Side-chain replacements in a minibinder against a cyanobacterial putative restriction endonuclease

The starting design was a 63-residue minibinder that laid a helix and a strand against its target, a putative restriction endonuclease domain-containing protein from Cyanophyceae. All structures here were computed, so every effect on binding is a prediction, not a measurement.

Target, possibly a single domain of the protein: MIANPETLYLTPDEYLSCEEKSDIKHEYRQGEVYAVAGASNNHVLIAVNVITLLRNHLRGKGCRVYASDTKVKIESVNTYYYPDIAISCDERDRNLTQYICHPCLIIEVLSDSTEAFDRGDKFADYRRLESLKEYVLISQNTKRVDTFSKNEQEQWLLQSYQESEQLTLNTLEFSCLVSDIYEDITEPNE

Starting binder: MDFLEFLYEALEYAEDAFDDKGKYQIVIEFDDDDDGDSFYVYVFDDDGDEIKVFYYRDDRDDR

The two are predicted to dock like this:
């Protein structure tokens, strides 16, 4: 499956069928597909740390932690993304096999190659999901976590956490040291 | 200026103006008119008073 300028539109069903057989992942947006770049080892290690912390916390609480091979479908904008981590506590997602539709929390580990799109445009699309209560951006290089939390007025509270601080994800009643998210990653330079 | 650079400007302002995270809130209000490219960032103190407002508009005209 490829983004092809000569193909004006792929339907969602065509995308899902091709994606199931593809050797690489593609995100889908309004008829077009975009290849997903491979993640660095540090990207993967950070995601593993976060998944481990969240999986342990959510055990027995009726929520699932989904890793980077699960698609999130955003029907109102005809879009499928692969977030690094998504949390769903909604029964409607439990029997879906190719994607989920009702995550309450999405976490992205930022990469250099698509940062503007990943940080702004994807969040704009994810905000269309009525289920979404928190959006989390994890910086690889600065050891910083930014959280966007939806309040009762449908506005978003922005909080930023440095390595020495404690991260709180109120939607999940979860907290951890920010330094635990970066445990055992490679320090490429100083 | 991209989305995160703009938000970090608001964070830097709040961190300079207040010495504790408990003394302020940063609240983002997105424009619901479908373009997703503009928003306001408010800095409130812990009494709920608006201290500063930032406005962002991405100048993409090729829609």
């Amino acid at each position: 499956m490829i983004a092809n300028p000569e193909t004006l539109y792929l339907t969602p069903d065509e995308y899902l069928s091709c994606e199931e057989k593809s050797d690489i992942k593609h995100e889908y947006r309004q008829g077009e597909v975009y290849a997903v770049a491979g993640a660095s080892n540090n990207h993967v290690l950070i995601a593993v740390n976060v998944i481990t912390l969240l999986r342990n916390h959510l055990r027995g609480k009726g929520c699932r932690v989904y890793a980077s091979d699960t698609k999130v479908k955003i029907e109102s904008v005809n879009t499928y993304y692969y977030p690094d981590i998504a949390i769903s506590c909604d029964e409607r997602d439990r029997n879906l096999t190719q994607y989920i539709c009702h995550p309450c929390l999405i976490i992205e580990v930022l990469s250099d190659s698509t940062e503007a799109f990943d940080r702004g445009d994807k969040f704009a699309d994810y905000r269309r999901l009525e289920s979404l209560k928190e959006y989390v951006l994890i910086s690889q290089n600065t050891k910083r976590v930014d959280t966007f939390s939806k309040n009762e007025q449908e506005q978003w509270l922005l909080q930023s956490y440095q390595e020495s601080e404690q991260l709180t994800l109120n939607t999940l009643e979860f907290s951890c040291l920010v330094s635990d998210i970066y445990e055992d990653i490679t320090e490429p330079n100083e | 200026m991209d989305f995160l650079e703009f938000l970090y400007e608001a964070l830097e302002y709040a961190e300079d103006a207040f010495d504790d995270k408990g003394k302020y809130q940063i609240v983002i209000e997105f424009d619901d008119d479908d373009d997703g490219d503009s928003f306001y960032v408010y800095v409130f103190d812990d009494d709920g008073d608006e201290i500063k407002v930032f406005y962002y508009r991405d100048d993409r005209d090729d829609r």

Residues numbered above 100 below are the target's; the others are the binder's. The binder's first strand paired with a target strand through backbone hydrogen bonds from Ile26 to Leu158 and Ile28 to Trp156. Its helix lay alongside, presenting Phe3, Leu4, Leu7, Tyr8 and Leu11. This design was the first incumbent, the best so far, and each mutant was built from and compared with the incumbent of its day.

The first mutant combined Leu4→Gln and Tyr8→His in the helix, Lys21→Tyr in a loop and Gly36→Trp off the interface. Leu4 had touched Arg119 and Leu137, Tyr8 had hydrogen-bonded to Asp146, and Lys21 had reached Glu165 and the Ser160 backbone. This binder was predicted to bind far more weakly than the incumbent. It shifted, and of the new residues only Gln4 held a contact, suggesting that polar anchors had been lost.

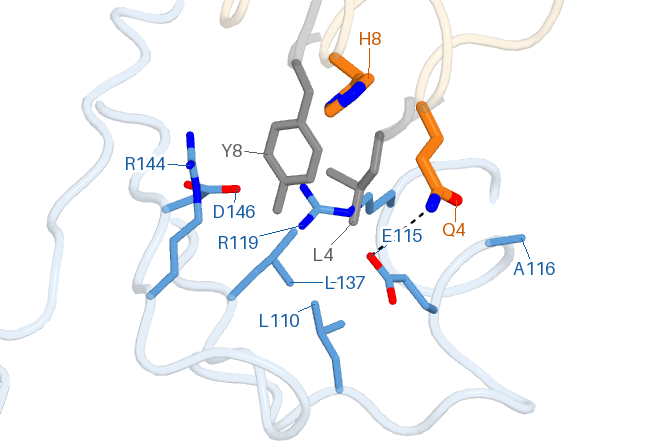
Leu4→Gln and Tyr8→His, with old side chains gray, new ones orange and target residues, including Arg119, Leu137 and Asp146, blue. Only one of the repeated predictions is pictured each time, with dashes for its possible hydrogen bonds; the text follows the consensus of the predictions, so the two can differ.

Next came Ile26→Val, Glu29→Val and Phe30→Leu in the first strand, with Asp34→Lys in a loop. Ile26 had rested on Leu158, Glu29 had grazed Gln155, and Phe30 had nestled among Phe123, Arg127 and Trp156. The computed outcome was a steep decline. No reliable pose emerged, though leucine may have filled the phenyl ring's site poorly.

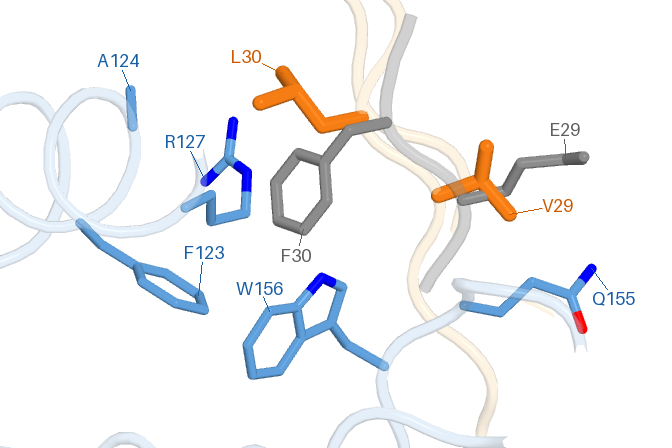
Phe30→Leu and Glu29→Val, overlaid on the earlier pose near Phe123, Gln155 and Trp156.

Leu4→Arg, Ile26→Met, Gly36→Asp and Arg60→Leu altered the residues touching Leu137 and Leu158, and a loop's salt bridge to Asp121. The modelled interaction lost strength. Arg4 paired with Glu115 but sat near the like-charged Arg119, while Phe3 left Phe123 and Phe148; the new pairing apparently did not offset the losses.

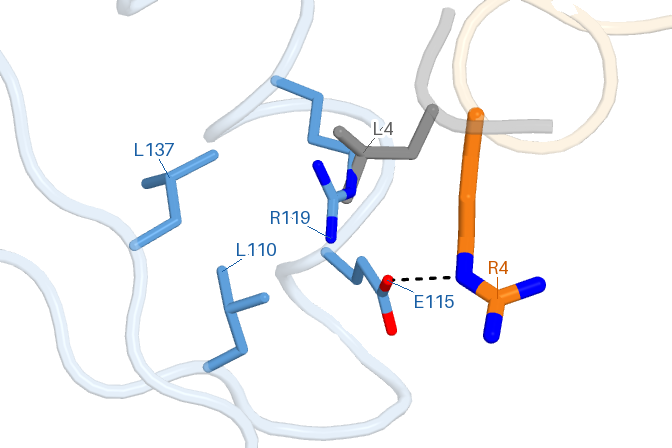
Leu4→Arg beside Glu115, Arg119 and Leu137.

Ile26→Val and Glu29→Asp shortened the strand residues facing Leu158 and Gln155. This mutant was predicted to bind more strongly and became the incumbent. Val26 kept both the backbone bond and the packing, and Asp29 settled against Gln155. Shorter side chains may have seated the strand better, though neither was tested alone.

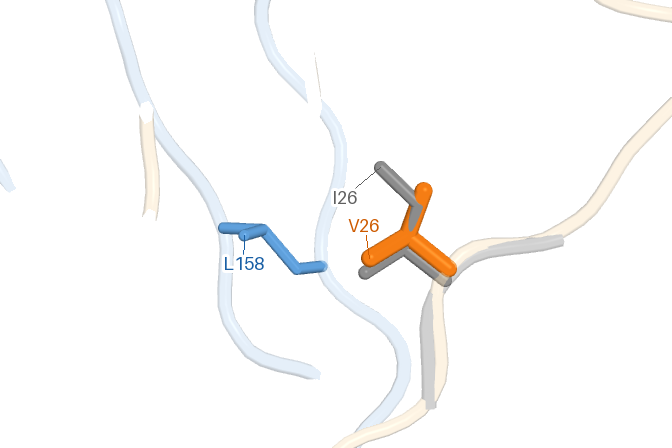
Ile26→Val against Leu158.

In the helix, Phe3→Tyr changed a ring lying on Arg119, Gly120 and Phe123, and Tyr8→Leu one now hydrogen-bonded to both Arg144 and Asp146. The result was a large fall in predicted binding. Tyr3 retained only Arg119, and Leu8 merely brushed Arg144. Probably leucine's inability to form those hydrogen bonds contributed.

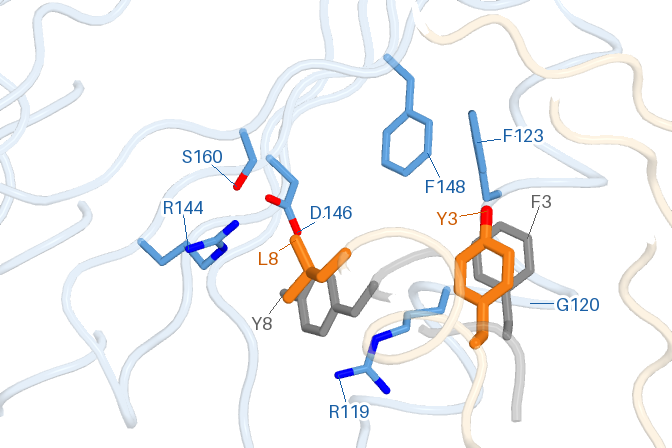
Phe3→Tyr and Tyr8→Leu near Arg119, Phe123, Arg144 and Asp146.

Leu4→Ala trimmed a residue by then only skimming Arg119, while Gln25→Tyr enlarged a strand residue over Leu157. The computed interaction weakened greatly. Tyr25 still met Leu157, but Ala4 made no lasting contact, the binder moved, and Tyr8 lost Arg144. The cost may have come through repositioning of the helix.

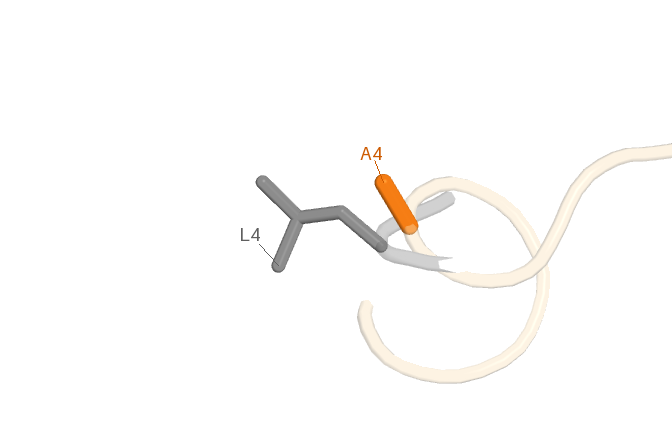
Leu4→Ala, with the old binder overlaid on the new pose.

Leu11→Tyr replaced a helix contact with Leu158 and Ser160, and Arg60→Tyr the partner of Asp121. This binder was expected to bind more weakly. Tyr11 added Gln159 and a hydrogen bond to the Ser160 backbone, but Leu7 left Leu158 and the salt bridge vanished. The larger ring perhaps displaced its neighbour.

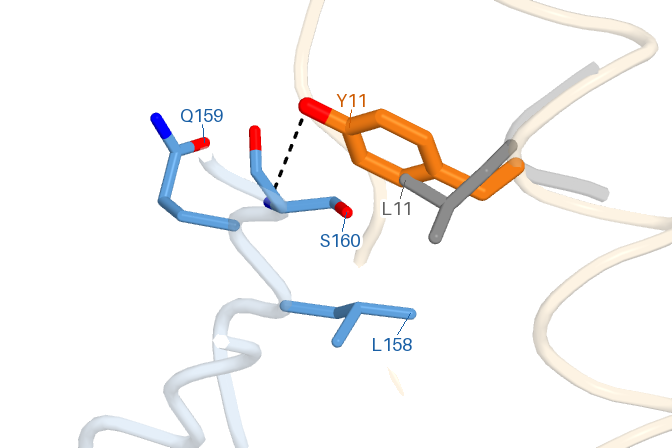
Leu11→Tyr beside Leu158, Gln159 and Ser160.

Another mutant joined Asp2→Asn, at a loop position then free of the target, to Tyr8→Phe, Phe30→Ser and Arg60→Lys, whose old partners included Asp146, Trp156 and Asp121 respectively. Predicted binding declined sharply. The binder could not be placed with confidence; removing both the Tyr8 hydroxyl and the Phe30 ring was a plausible cause.

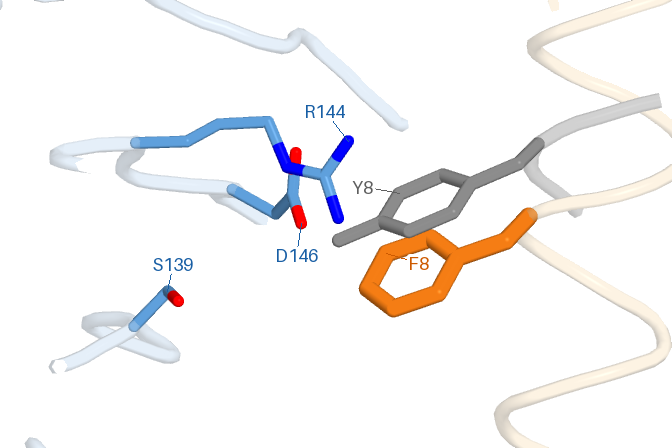
Tyr8→Phe near Arg144 and Asp146.

Phe3→Met, Leu7→Ile, Val27→Ile and Arg60→Tyr followed. Phe3 had lain against the target helix around Gly120, Leu7 on Phe148 and Leu158, Val27 on Gln155, and Arg60 by Asp121. The modelled interaction gained strength, and all four were carried forward. Met3 reached Phe123 and Ala124, Ile7 kept Phe148, Ile27 kept Gln155, and Tyr60 was free. Elsewhere Glu15 paired with Arg144 and Asp29 hydrogen-bonded to Gln155. Flexible methionine may have helped the helix settle, but the credit belonged to the set.

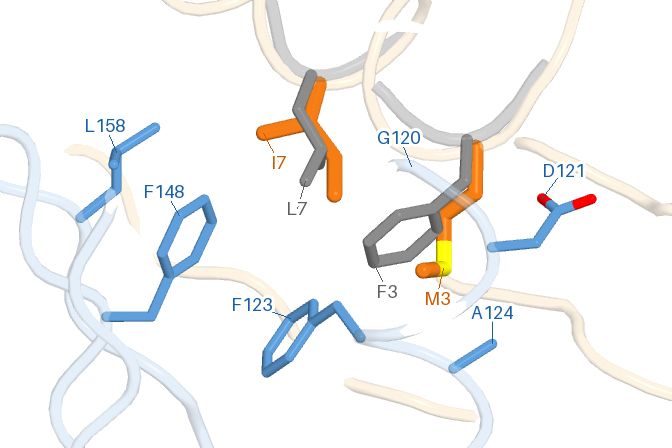
Phe3→Met and Leu7→Ile near Phe123, Ala124 and Phe148, with the old binder overlaid on the new pose.

Glu5→Val and Val26→Trp changed a helix contact with Phe117 and the strand contact with Leu158. This mutant was predicted to bind much more weakly. Trp26 preserved the backbone bond, but Val5 only grazed Ala116, Ile7 lost Phe148 and Lys21 lost Ser160, as if the bulky indole had pushed nearby contacts apart.

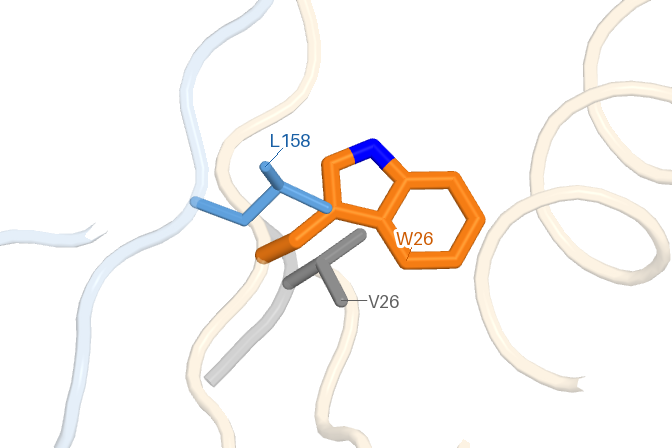
Val26→Trp against Leu158.

Leu4→Ile, Tyr8→Asn, Glu15→Tyr and Lys21→His altered residues holding Leu137, Asp146, Arg144 and Glu165 respectively. The computed outcome was a large decline. In a shifted pose His21 still hydrogen-bonded to Glu165, but Asn8 and Tyr15 missed the old partners, which likely loosened the helix from the target's sheet.

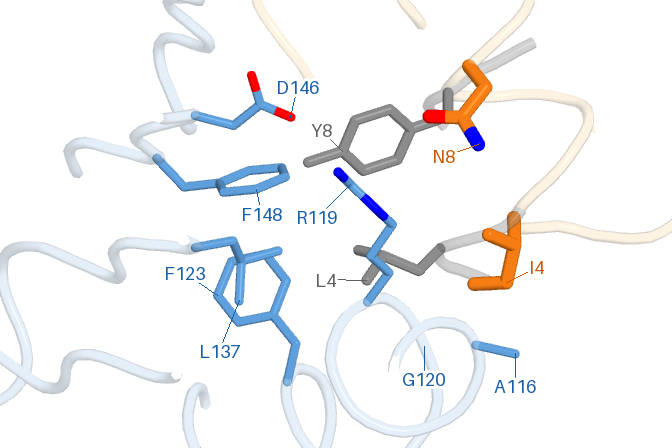
Leu4→Ile and Tyr8→Asn near Ala116, Arg119, Leu137 and Asp146.

A related mutant carried Leu4→Ile, Glu5→Lys, Tyr8→Glu and Lys21→Arg, at positions touching Leu137, Phe117, Asp146 and Glu165. Its predicted interaction lost much strength. Arg21 kept lysine's bonds and added Tyr161, whereas Lys5 and Glu8 made no stable contact. The trouble probably lay in the helix, where glutamate would be a poor partner for Asp146.

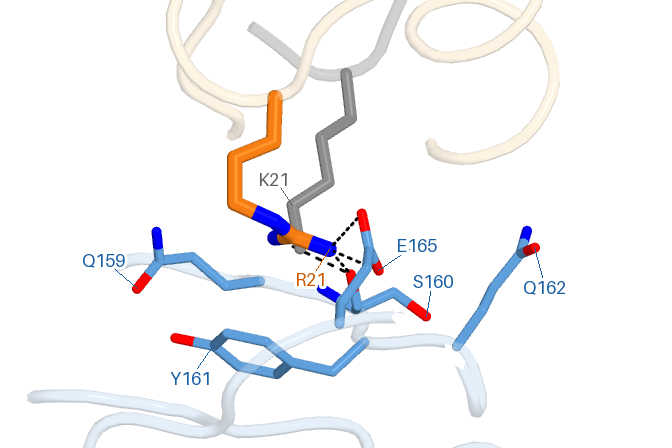
Lys21→Arg beside Ser160, Tyr161 and Glu165.

Asp2→Asn removed a charge near Asp121, while Val26→Trp, Ile27→Thr and Asp32→Ala changed strand contacts with Leu158, Gln155 and Arg127. This binder was expected to bind far more weakly. There was no dependable pose to explain why, though crowding at position 26 and the removed Arg127 salt bridge were candidates.

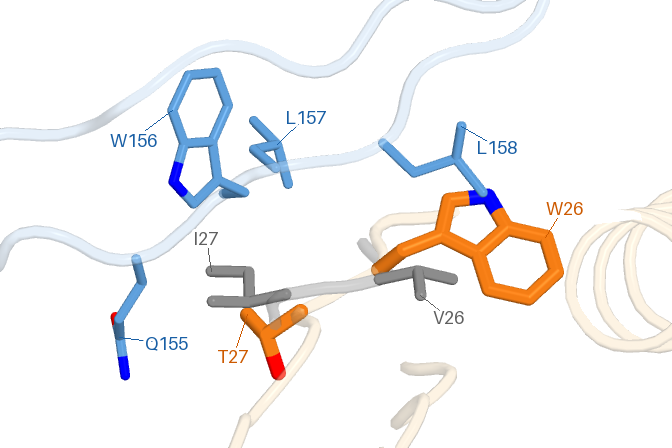
Val26→Trp and Ile27→Thr along the target strand from Gln155 to Leu158.

Ala10→Val, Glu12→Asp and Gly22→Asn, all off the interface, came with Asp37→Ile at a second-strand position salt-bridged to Arg128. Predicted binding improved, making this the incumbent. Ile37 lay on Gly120 and Ala124, and the binder shifted, bringing Met3 onto Ala116, Arg119 and Gly120. Glycine and alanine leave a shallow surface that plausibly suited isoleucine, although the other replacements may have acted indirectly.

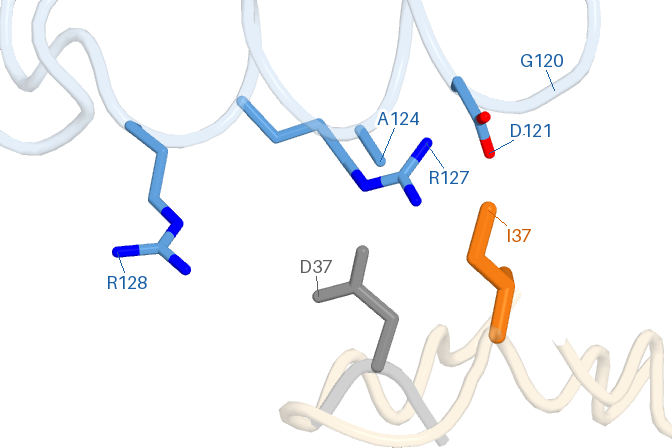
Asp37→Ile near Gly120, Ala124 and Arg128.

Phe30→Thr, Asp32→Tyr, Ile37→Arg and Phe39→Asp then recast the sheet where it met Phe123, paired with Arg127, covered Ala124 and skimmed Arg119, respectively. The modelled interaction weakened. The pose moved, Arg37 paired with Asp121, and Thr30 and Asp39 engaged Arg127. These polar links seemingly could not replace the aromatic packing against Phe123 and Trp156.

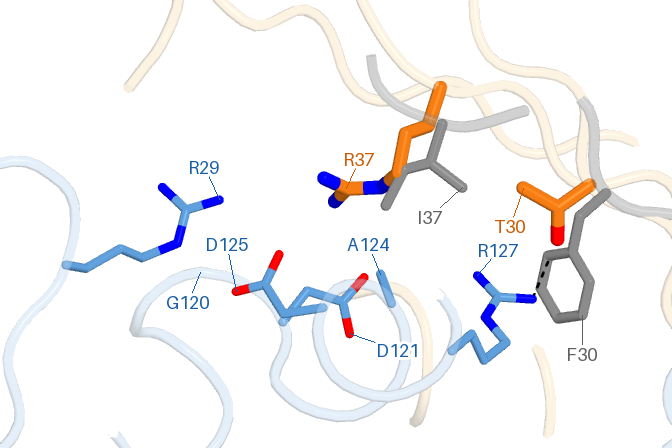
Ile37→Arg and Phe30→Thr near Asp121, Ala124 and Arg127, with the old binder overlaid on the new pose.

Leu11→Arg came with Tyr24→Phe, Phe39→Ala and Asp47→Asn. Leu11 had lightly touched Arg119, Arg144, Asp146 and Leu158, Phe39 had brushed Arg119, and the two loop residues were free. This binder was predicted to bind about as strongly as the incumbent, which stayed. In a shifted pose Arg11 bonded to Asp146 and Ser160 but approached Arg144, and Met3 lost contacts, so gains and costs may have cancelled.

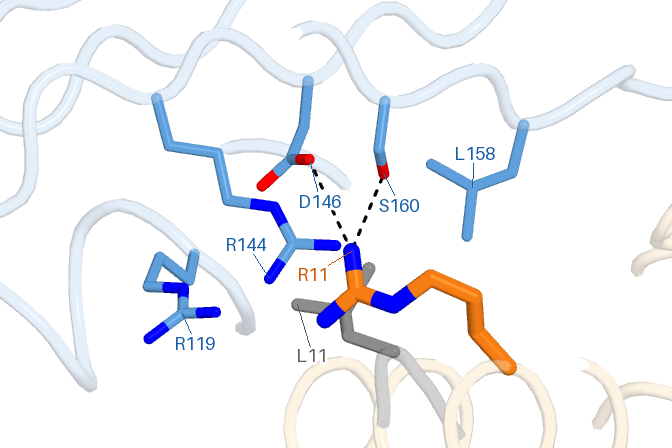
Leu11→Arg among Arg144, Asp146, Leu158 and Ser160.

The best design therefore carried Phe3→Met, Leu7→Ile, Ala10→Val, Glu12→Asp, Gly22→Asn, Ile26→Val, Val27→Ile, Glu29→Asp, Asp37→Ile and Arg60→Tyr. It was predicted to bind far better than the start, with a confidently modelled interface.

Final binder: MDMLEFIYEVLDYAEDAFDDKNKYQVIIDFDDDDDGISFYVYVFDDDGDEIKVFYYRDDYDDR

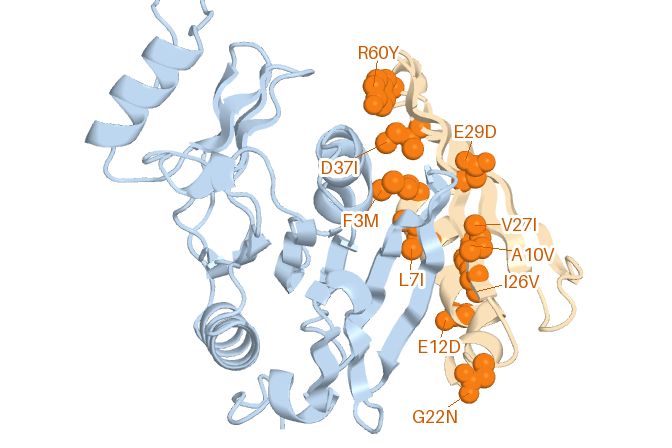
The final complex, with the target pale blue, the binder pale orange and side chains that differ from the start as orange spheres.

The predictions favored a binder strand paired with the target's Trp156 and Leu158, with compact branched residues at 26 to 28, phenylalanine at 30 and aspartate at 32 facing Arg127. Against the target helix they favored nonpolar side chains: methionine at 3, leucine at 4, and isoleucine at 7 and 37. Polar anchoring came from Tyr8, finally hydrogen-bonded to Glu115 and Arg144, and from a positive residue at 21 reaching Ser160 and Glu165. They disfavored tryptophan at 26 and every mutant that replaced Leu4, Tyr8 or Phe30, even when new salt bridges formed, though those replacements were never tried alone.